# Redesigning a minibinder against shikimate kinase 1

The target was shikimate kinase 1 from *Xenorhabdus*, and the binder was a 70-residue minibinder.

Target sequence: MKQALFIVGARGAGKTTIGKLLAEILSYKFIDTDESLQISSKMTIADLVALHGWEYFRQLESQTLKTVSQSGCVISTGGGMVLSQENRHYMQQHGIVIYLQTSAEVLSNRLSLNPENSQRPSLTGKSIIEEIEDILVAREPLYSGCADLTVDASLSKENIVTSIKNYILTRKNKII

Starting design: SPPPPSDPEERARRMFLEFRERLREHAKDYEDEDVIEALEEYAEQRGLGGVLRPAYFADLLEILREARAQ

The two are predicted to dock like this:
């Protein structure tokens, strides 16, 4: 049975860009769970949270994951998809999980390249890099713990996609 | 008897008010999803994620959208 390919990682890690390239190379369909959720609900995630709260959104996120998951798809997941043990278990059972690993430094630098972001004050009283580090510290074990393959998101798009494709081909040959 | 640990809902309200005041100072610098994710993560780090009210997020979005309209 063909499996789905799930891409996990922090917001800004390049999951959508890499996922679309990978889907093109594999002749797979590309699906973004956040986009699918917003289309089906006819609301932005922000409005869903403002109307119904985070718990409701997380339930809808889990349902969307199950609805869109099918063989022959590359599925880009929201950065918080891994917060749920049910979601991590589901992805591990239904496909190959690929973690696009990003350092706090890389994400912080991406924000710094936007001139408006270079002076953006913290909403939490912490520096922007401290905020990113806190998120990554909390989520890193969840991302890495559910992943079959971890890829450095700071590599070129070509190298990232090649690494993933080679992993998939090697795993496919071993299963046979 | 010592007072009980702070009521989680009251702690969340106070945390939210502090967060909101920082947002008001810099509302044009943020997108909707950045702010709702930041509040959620800030609350989770303090054990308060379960007591965030939808109205808190609605209040923040109103601030952001009013700032953009000016």

Everything below is a computer prediction: the structures were modelled, the outcomes came from a model's own score of the interface, and nothing was measured in a laboratory.

## E37Q

The starting design served as the first template. Its Glu37, on the binder's second helix, formed a salt bridge with the target's Arg11 and lay against the target's Trp54. The swap to glutamine kept nearly the same size and shape but removed the negative charge.

The variant outperformed the template in silico, and E37Q was carried forward. Gln37 made only loose contact with Arg11 and Trp54, so the contacts alone do not explain the gain. One possible reason is that a neutral amide costs less to bury beside a tryptophan than a full charge does.

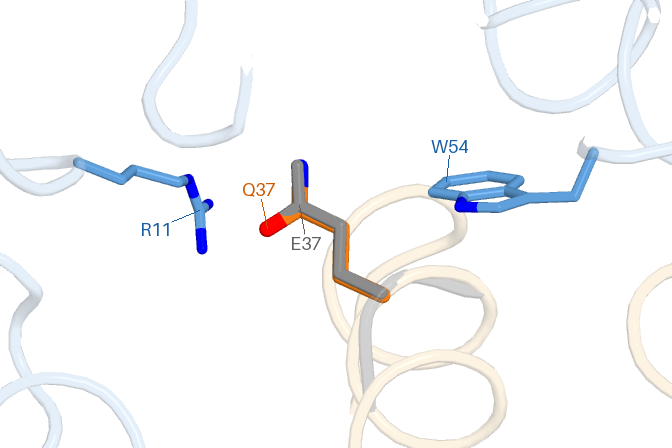
Close-up of E37Q, with the old side chain in gray, the new one in orange and the target's Arg11 and Trp54 in blue. In every panel, a dashed line is a polar contact in that particular model; the discussion ignores those that don't recur across predictions.

## Y30W and D34E

Two swaps came together here. Tyr30, in the loop between the binder's first two helices, lay against the target's Arg120 and Leu123, and its side chain hydrogen-bonded to the backbone of Pro121. Asp34, early in helix 2, formed a salt bridge with Arg11.

The predicted effect was positive, and both swaps joined the template. Trp30 kept its contact with Arg120 and Leu123 but lost the hydrogen bond. Glu34 paired with Arg120 instead of Arg11. The longer acidic side chain may simply have reached a better partner, but this pair could not show which swap mattered.

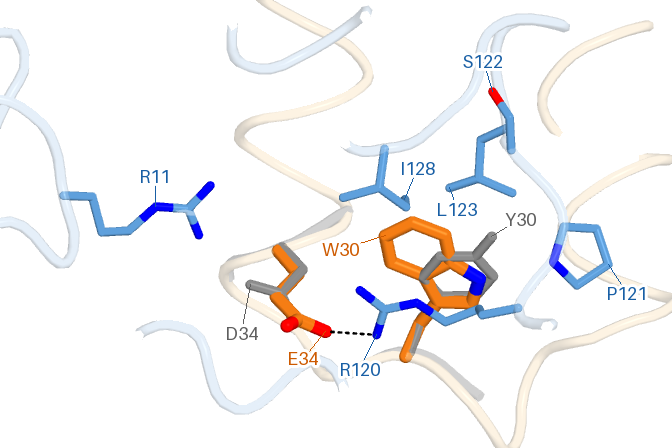
Close-up of Y30W and D34E beside the target's Arg11, Arg120, Pro121 and Leu123.

## F19I and Q45K

Phe19, on helix 1, rested on the target's Leu123. Gln45, on helix 2, sat against the target's Asp134. This variant replaced the aromatic ring with a smaller, branched isoleucine and the neutral glutamine with a positively charged lysine.

The modelled interface deteriorated sharply, and the template stayed as it was. The model no longer settled on a reliable binding arrangement, so there were no new contacts to read. A lysine near an aspartate looks reasonable on charge alone, which makes the lost ring a plausible culprit, but the two swaps were not separated.

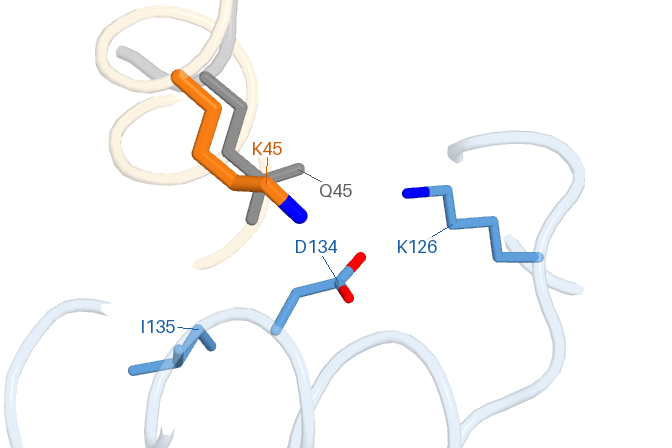
Close-up of Q45K, laid onto the earlier design's pose, near the target's Lys126, Asp134 and Ile135.

## F57E

Phe57, on helix 3, was in contact with the target's Val49, Ala50 and Trp54, a largely nonpolar surface. The swap put a negatively charged glutamate there.

This variant underperformed in silico by a wide margin and was dropped. The predicted complex lost its definition altogether. As the only change made, F57E can be held responsible within the model, and the likely reason is that a charged side chain is a poor match for a greasy surface.

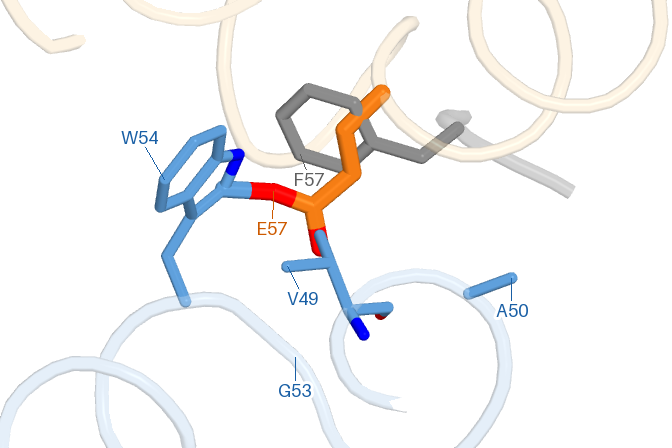
Close-up of F57E facing the target's Val49, Ala50, Gly53 and Trp54.

## I36V and A58I

Ile36, on helix 2, touched the target's Ala46, Val49 and Trp54. Ala58, on helix 3, only just met Ala50. One swap trimmed a side chain by a single carbon; the other enlarged a very small one considerably.

The predicted effect was strongly negative, and neither swap was kept. Again the model gave no dependable pose. Added bulk at position 58 may have been hard to accommodate, though the pair alone could not settle that.

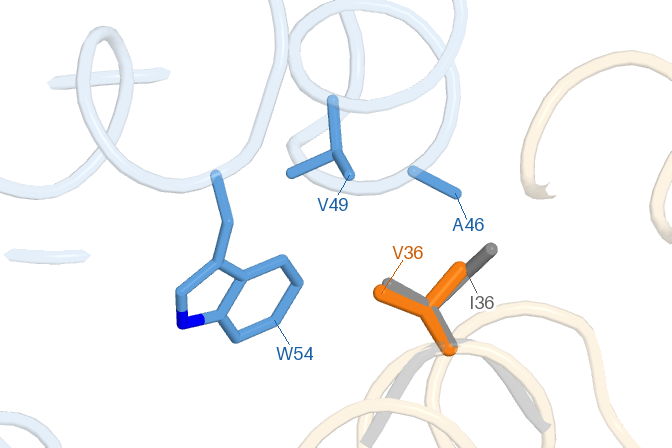
Close-up of I36V, laid onto the earlier design's pose, beside the target's Ala46, Val49 and Trp54.

## W30Y

This variant put tyrosine back at loop position 30, this time with Glu34 in place. Trp30 had been resting against the target's Arg120 and Leu123.

The modelled interface was essentially unchanged, so the template kept its tryptophan. Tyr30 held the same two neighbors, and its side chain regained the hydrogen bond to the backbone of Pro121. Either aromatic residue seemed to serve. That shifts suspicion for the earlier gain towards D34E, although D34E was never tried by itself.

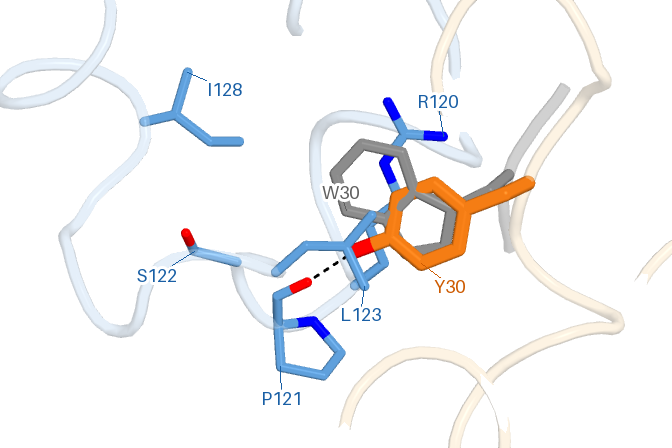
Close-up of W30Y beside the target's Arg120, Pro121 and Leu123.

## E40D and A58S

Glu40, on helix 2, lay against the target's Trp54, while Ala58 on helix 3 lightly brushed Ala50. E40D shortened an acidic side chain, and A58S added a small polar group.

The variant fell far behind the template in the predictions, and both swaps were discarded. No trustworthy pose remained. Both changes look mild on paper, and the earlier contacts do not explain so large a loss or say which swap caused it.

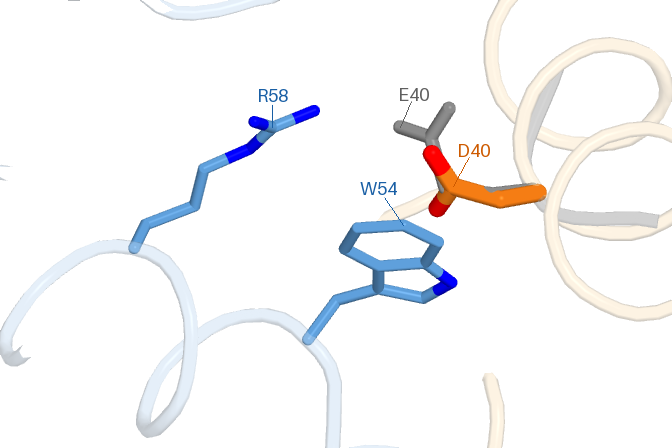
Close-up of E40D near the target's Trp54 and Arg58.

## Y42F

Tyr42, on helix 2, sat against the target's Thr124. The swap to phenylalanine removed the hydroxyl group and left the ring.

The predicted outcome was level with the template, which was left alone. Phe42 kept the contact with Thr124, and Ile36 gained one with the target's Ile45. The ring was probably doing most of the work here, with the hydroxyl adding little.

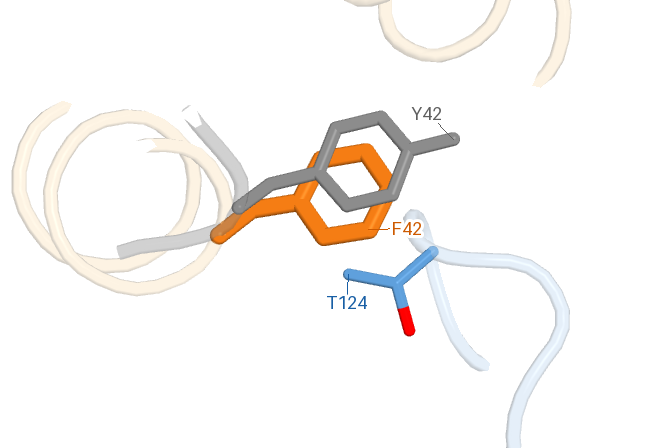
Close-up of Y42F against the target's Thr124.

## I36V

The trim at position 36 returned, this time without a partner. Ile36 was still touching Ala46, Val49 and Trp54 on the target.

The variant outperformed the template in silico, and Val36 was carried forward. It met the same three residues, so the contact list does not explain the improvement; a slightly smaller side chain may just have fitted better. The result also recasts the earlier pair: since I36V was favorable alone, A58I was probably what spoiled that variant.

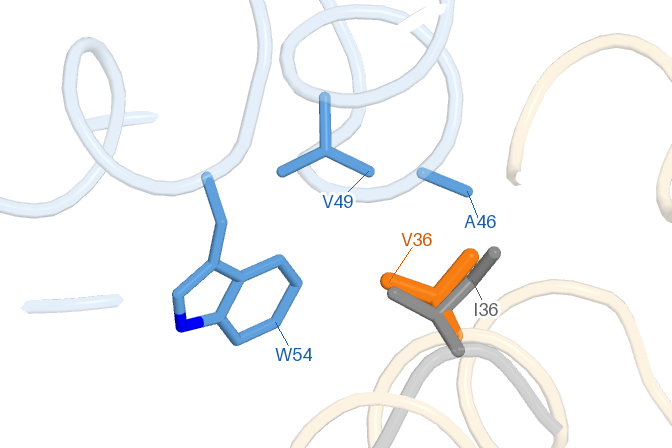
Close-up of I36V beside the target's Ala46, Val49 and Trp54.

## E41M and Q45I

Glu41, on helix 2, formed a salt bridge with the target's Arg11 and touched Ile135. Gln45, one turn further on, rested on Asp134 and Ile135. Both were replaced by nonpolar side chains.

The modelled interface deteriorated badly, and the template was unchanged. Met41 kept Ile135 but could not pair with Arg11, while Ile45 held both of its neighbors. Elsewhere, the binder's Arg22 lost a side-chain hydrogen bond to the backbone of Leu123. The missing salt bridge is a reasonable suspect, but the swaps were not tested apart.

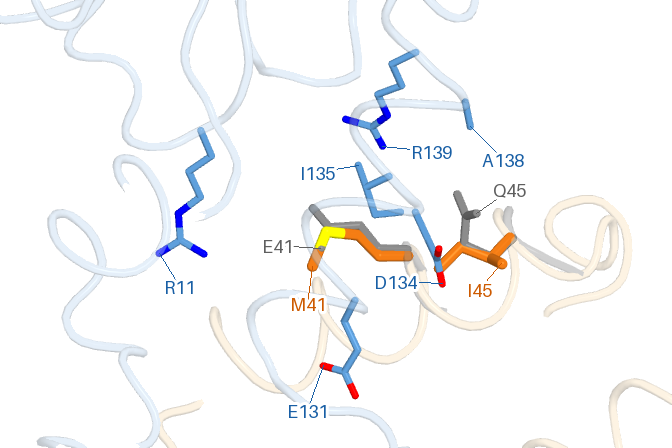
Close-up of E41M and Q45I near the target's Arg11, Asp134 and Ile135.

## L23A

Leu23, on helix 1, lay against the target's Leu123. Alanine cut the side chain back to a stub.

The predicted effect was strongly negative, and the template kept its leucine. Ala23 hardly reached Leu123. Arg22 lost its hydrogen bond to the backbone of that residue, and Val36 lost Val49 and Trp54. New contacts with Pro121, from the binder's Asp29 and Trp30, did not make up for this. Losing nonpolar bulk against Leu123 is the likely reason.

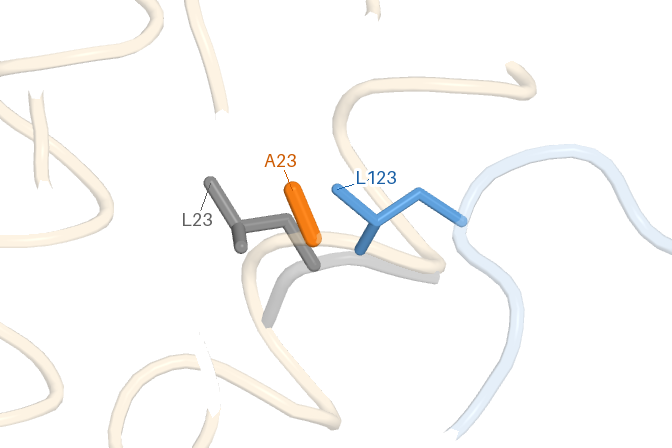
Close-up of L23A facing the target's Leu123.

## V35M

Val35, on helix 2, had only slight contact with the target's Leu123. Methionine is longer and more flexible.

This variant underperformed in silico by a large margin and was set aside. The model offered no reliable pose. So slight a contact does not explain so large a drop; the longer side chain may not have fitted in its surroundings.

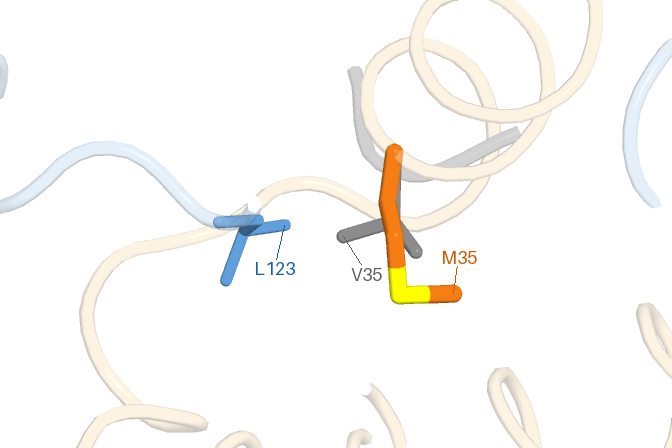
Close-up of V35M, laid onto the earlier design's pose, near the target's Leu123.

## F19L and L23W

Phe19 and Leu23 both rested on the target's Leu123 from helix 1. The two swaps roughly exchanged their character, with the ring lost at position 19 and a much larger one introduced at 23.

The predictions went heavily against the variant, and the template stood. The binding arrangement again became uncertain. The large tryptophan may have been too bulky for position 23, but the loss of Phe19 could equally have contributed.

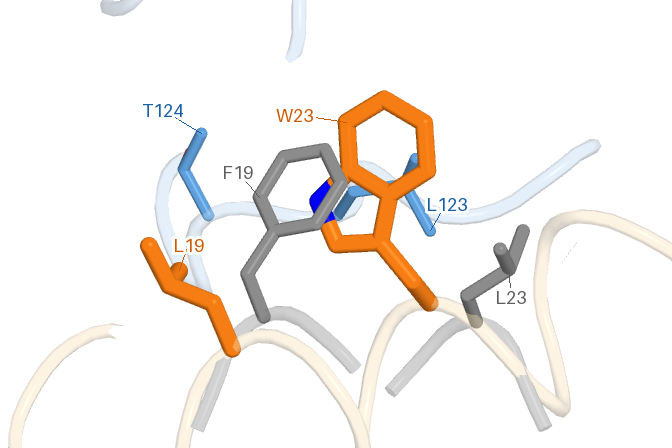
Close-up of F19L and L23W, laid onto the earlier design's pose, near the target's Leu123 and Thr124.

## E44F and R65E

Glu44, on helix 2, had no steady contact with the target. Arg65, on helix 3, formed a salt bridge with the target's Asp47. E44F brought in an aromatic ring, and R65E reversed a charge.

The modelled interface deteriorated, though less drastically than in many other variants, and neither swap was kept. Phe44 came only marginally near Leu83, and Glu65 found no steady partner. Arg22's hydrogen bond to Leu123 and Gln37's contact with Trp54 also disappeared. Placing a negative charge near Asp47 probably hurt, although E44F was not ruled out.

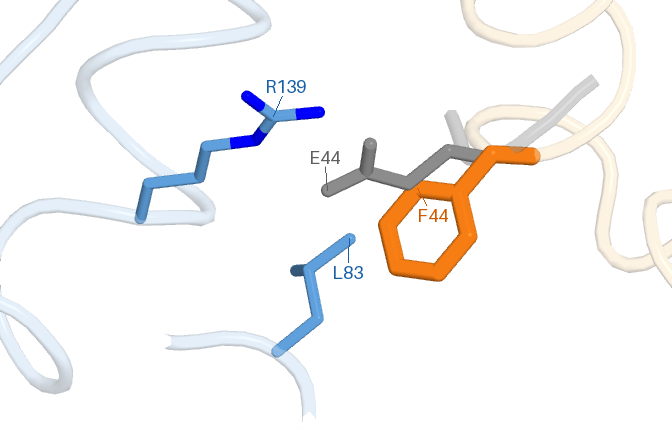
Close-up of E44F near the target's Leu83 and Arg139.

## Q45A

Gln45 was still resting against the target's Asp134 and Ile135. Alanine removed most of the side chain, along with its polar amide.

The predicted effect was positive, and Ala45 entered the template. It kept both neighbors. Nearby, Gln37 came into firmer contact with Arg11, and Tyr42 gained Glu131 and Ile135, although Arg22 lost its hydrogen bond to Leu123. A smaller side chain may have let the helix sit more comfortably.

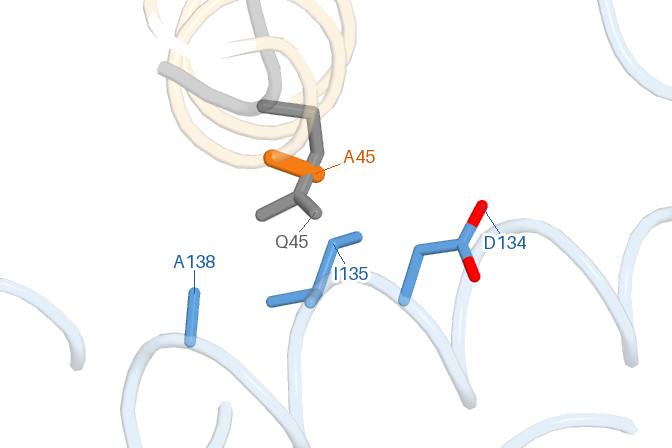
Close-up of Q45A beside the target's Asp134, Ile135 and Ala138.

## F57Y

Phe57 still covered the target's Val49, Ala50 and Trp54. Tyrosine kept the ring and added a hydroxyl group.

The variant and the template were predicted to perform about equally, so phenylalanine stayed. Tyr57 held all three neighbors and gained a hydrogen bond to Trp54, while Glu40 lost its salt bridges with the target's Arg58 and Arg139. Those changes may have offset each other.

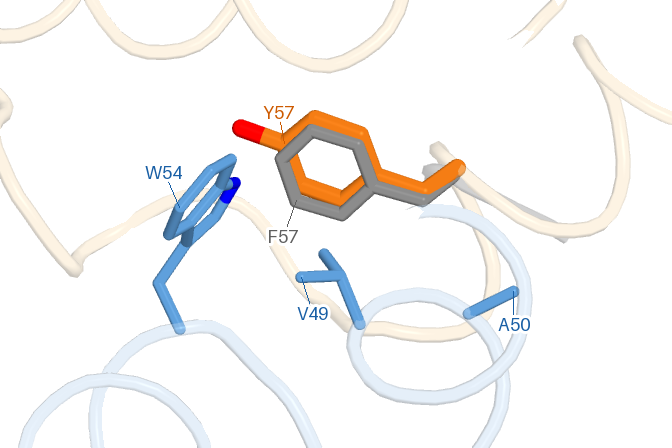
Close-up of F57Y against the target's Val49, Ala50 and Trp54.

## E40W

In the current template, Glu40 touched Trp54 and formed salt bridges with Arg58 and Arg139. Tryptophan offered a large aromatic surface but no charge.

The modelled interface became much worse, and Glu40 was retained. Trp40 lay against Trp54, Arg58 and Leu83, and Tyr42 gained a side-chain hydrogen bond to the backbone of Thr124. However, Tyr42 lost Glu131 and Ile135, and Gln37 lost Trp54. The likely reason is that extra ring contact did not replace an acid between two arginines.

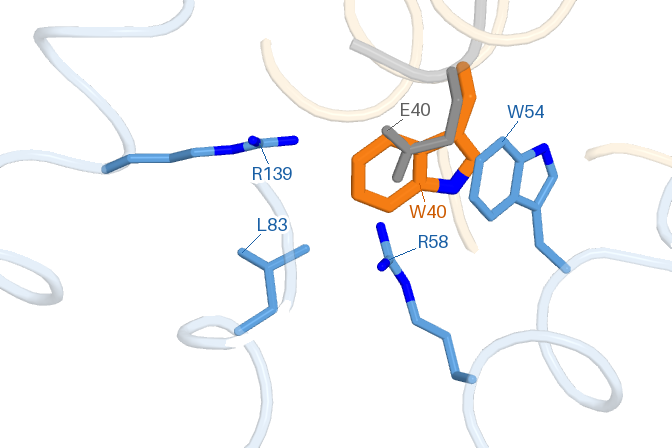
Close-up of E40W near the target's Trp54, Arg58, Leu83 and Arg139.

## The final design

The best design was the template left by Q45A, carrying E37Q, Y30W, D34E, I36V and Q45A. It was predicted to be far better than the starting design, with a confidently modelled interface.

Final design: SPPPPSDPEERARRMFLEFRERLREHAKDWEDEEVVQALEEYAEARGLGGVLRPAYFADLLEILREARAQ

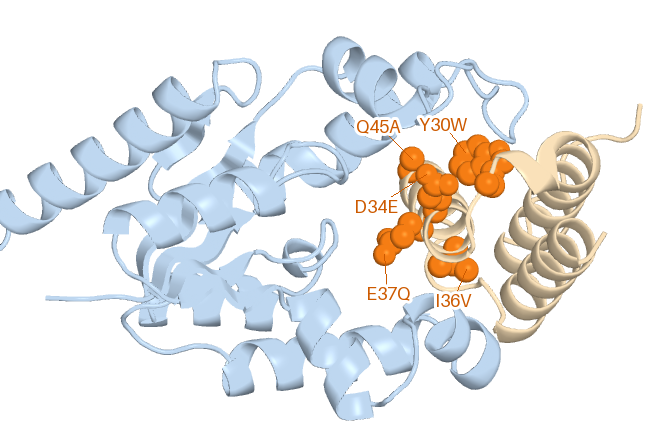
The whole final complex, with the target in pale blue, the binder in pale orange and the side chains that differ from the start as orange spheres.

## What this target wants from a binder

The predictions favor nonpolar side chains at two patches. Around the target's Leu123, position 23 needs leucine's bulk: alanine was far worse by itself. Phenylalanine looks the safest choice at 19, although its replacements failed only in company. Tryptophan and tyrosine did equally well at 30. Around Val49, Ala50 and Trp54, position 57 wants an aromatic ring, with phenylalanine and tyrosine level and glutamate strongly disfavored. Valine is preferred over isoleucine at 36.

Charge matters where the target offers a partner. Glu40 faces Arg58 and Arg139, and tryptophan could not replace it. Glu41 with Arg11, and Arg65 with Asp47, look worth keeping, but their replacements were tested only in pairs. Glu34 opposite Arg120 probably helped, with the same caution. Not every salt bridge is valuable, though: neutral glutamine beat glutamate at 37.

Small or trim side chains suit the tighter places. Alanine beat glutamine at 45, and methionine at 35 was heavily penalized. Alanine at 58 is best left alone, since isoleucine probably spoiled one pair and serine was part of another that failed. At 42 the ring seems to matter more than the hydroxyl.

In short, the predictions favor snug nonpolar contacts, acids facing arginines, and caution with added bulk or with charge on greasy surfaces.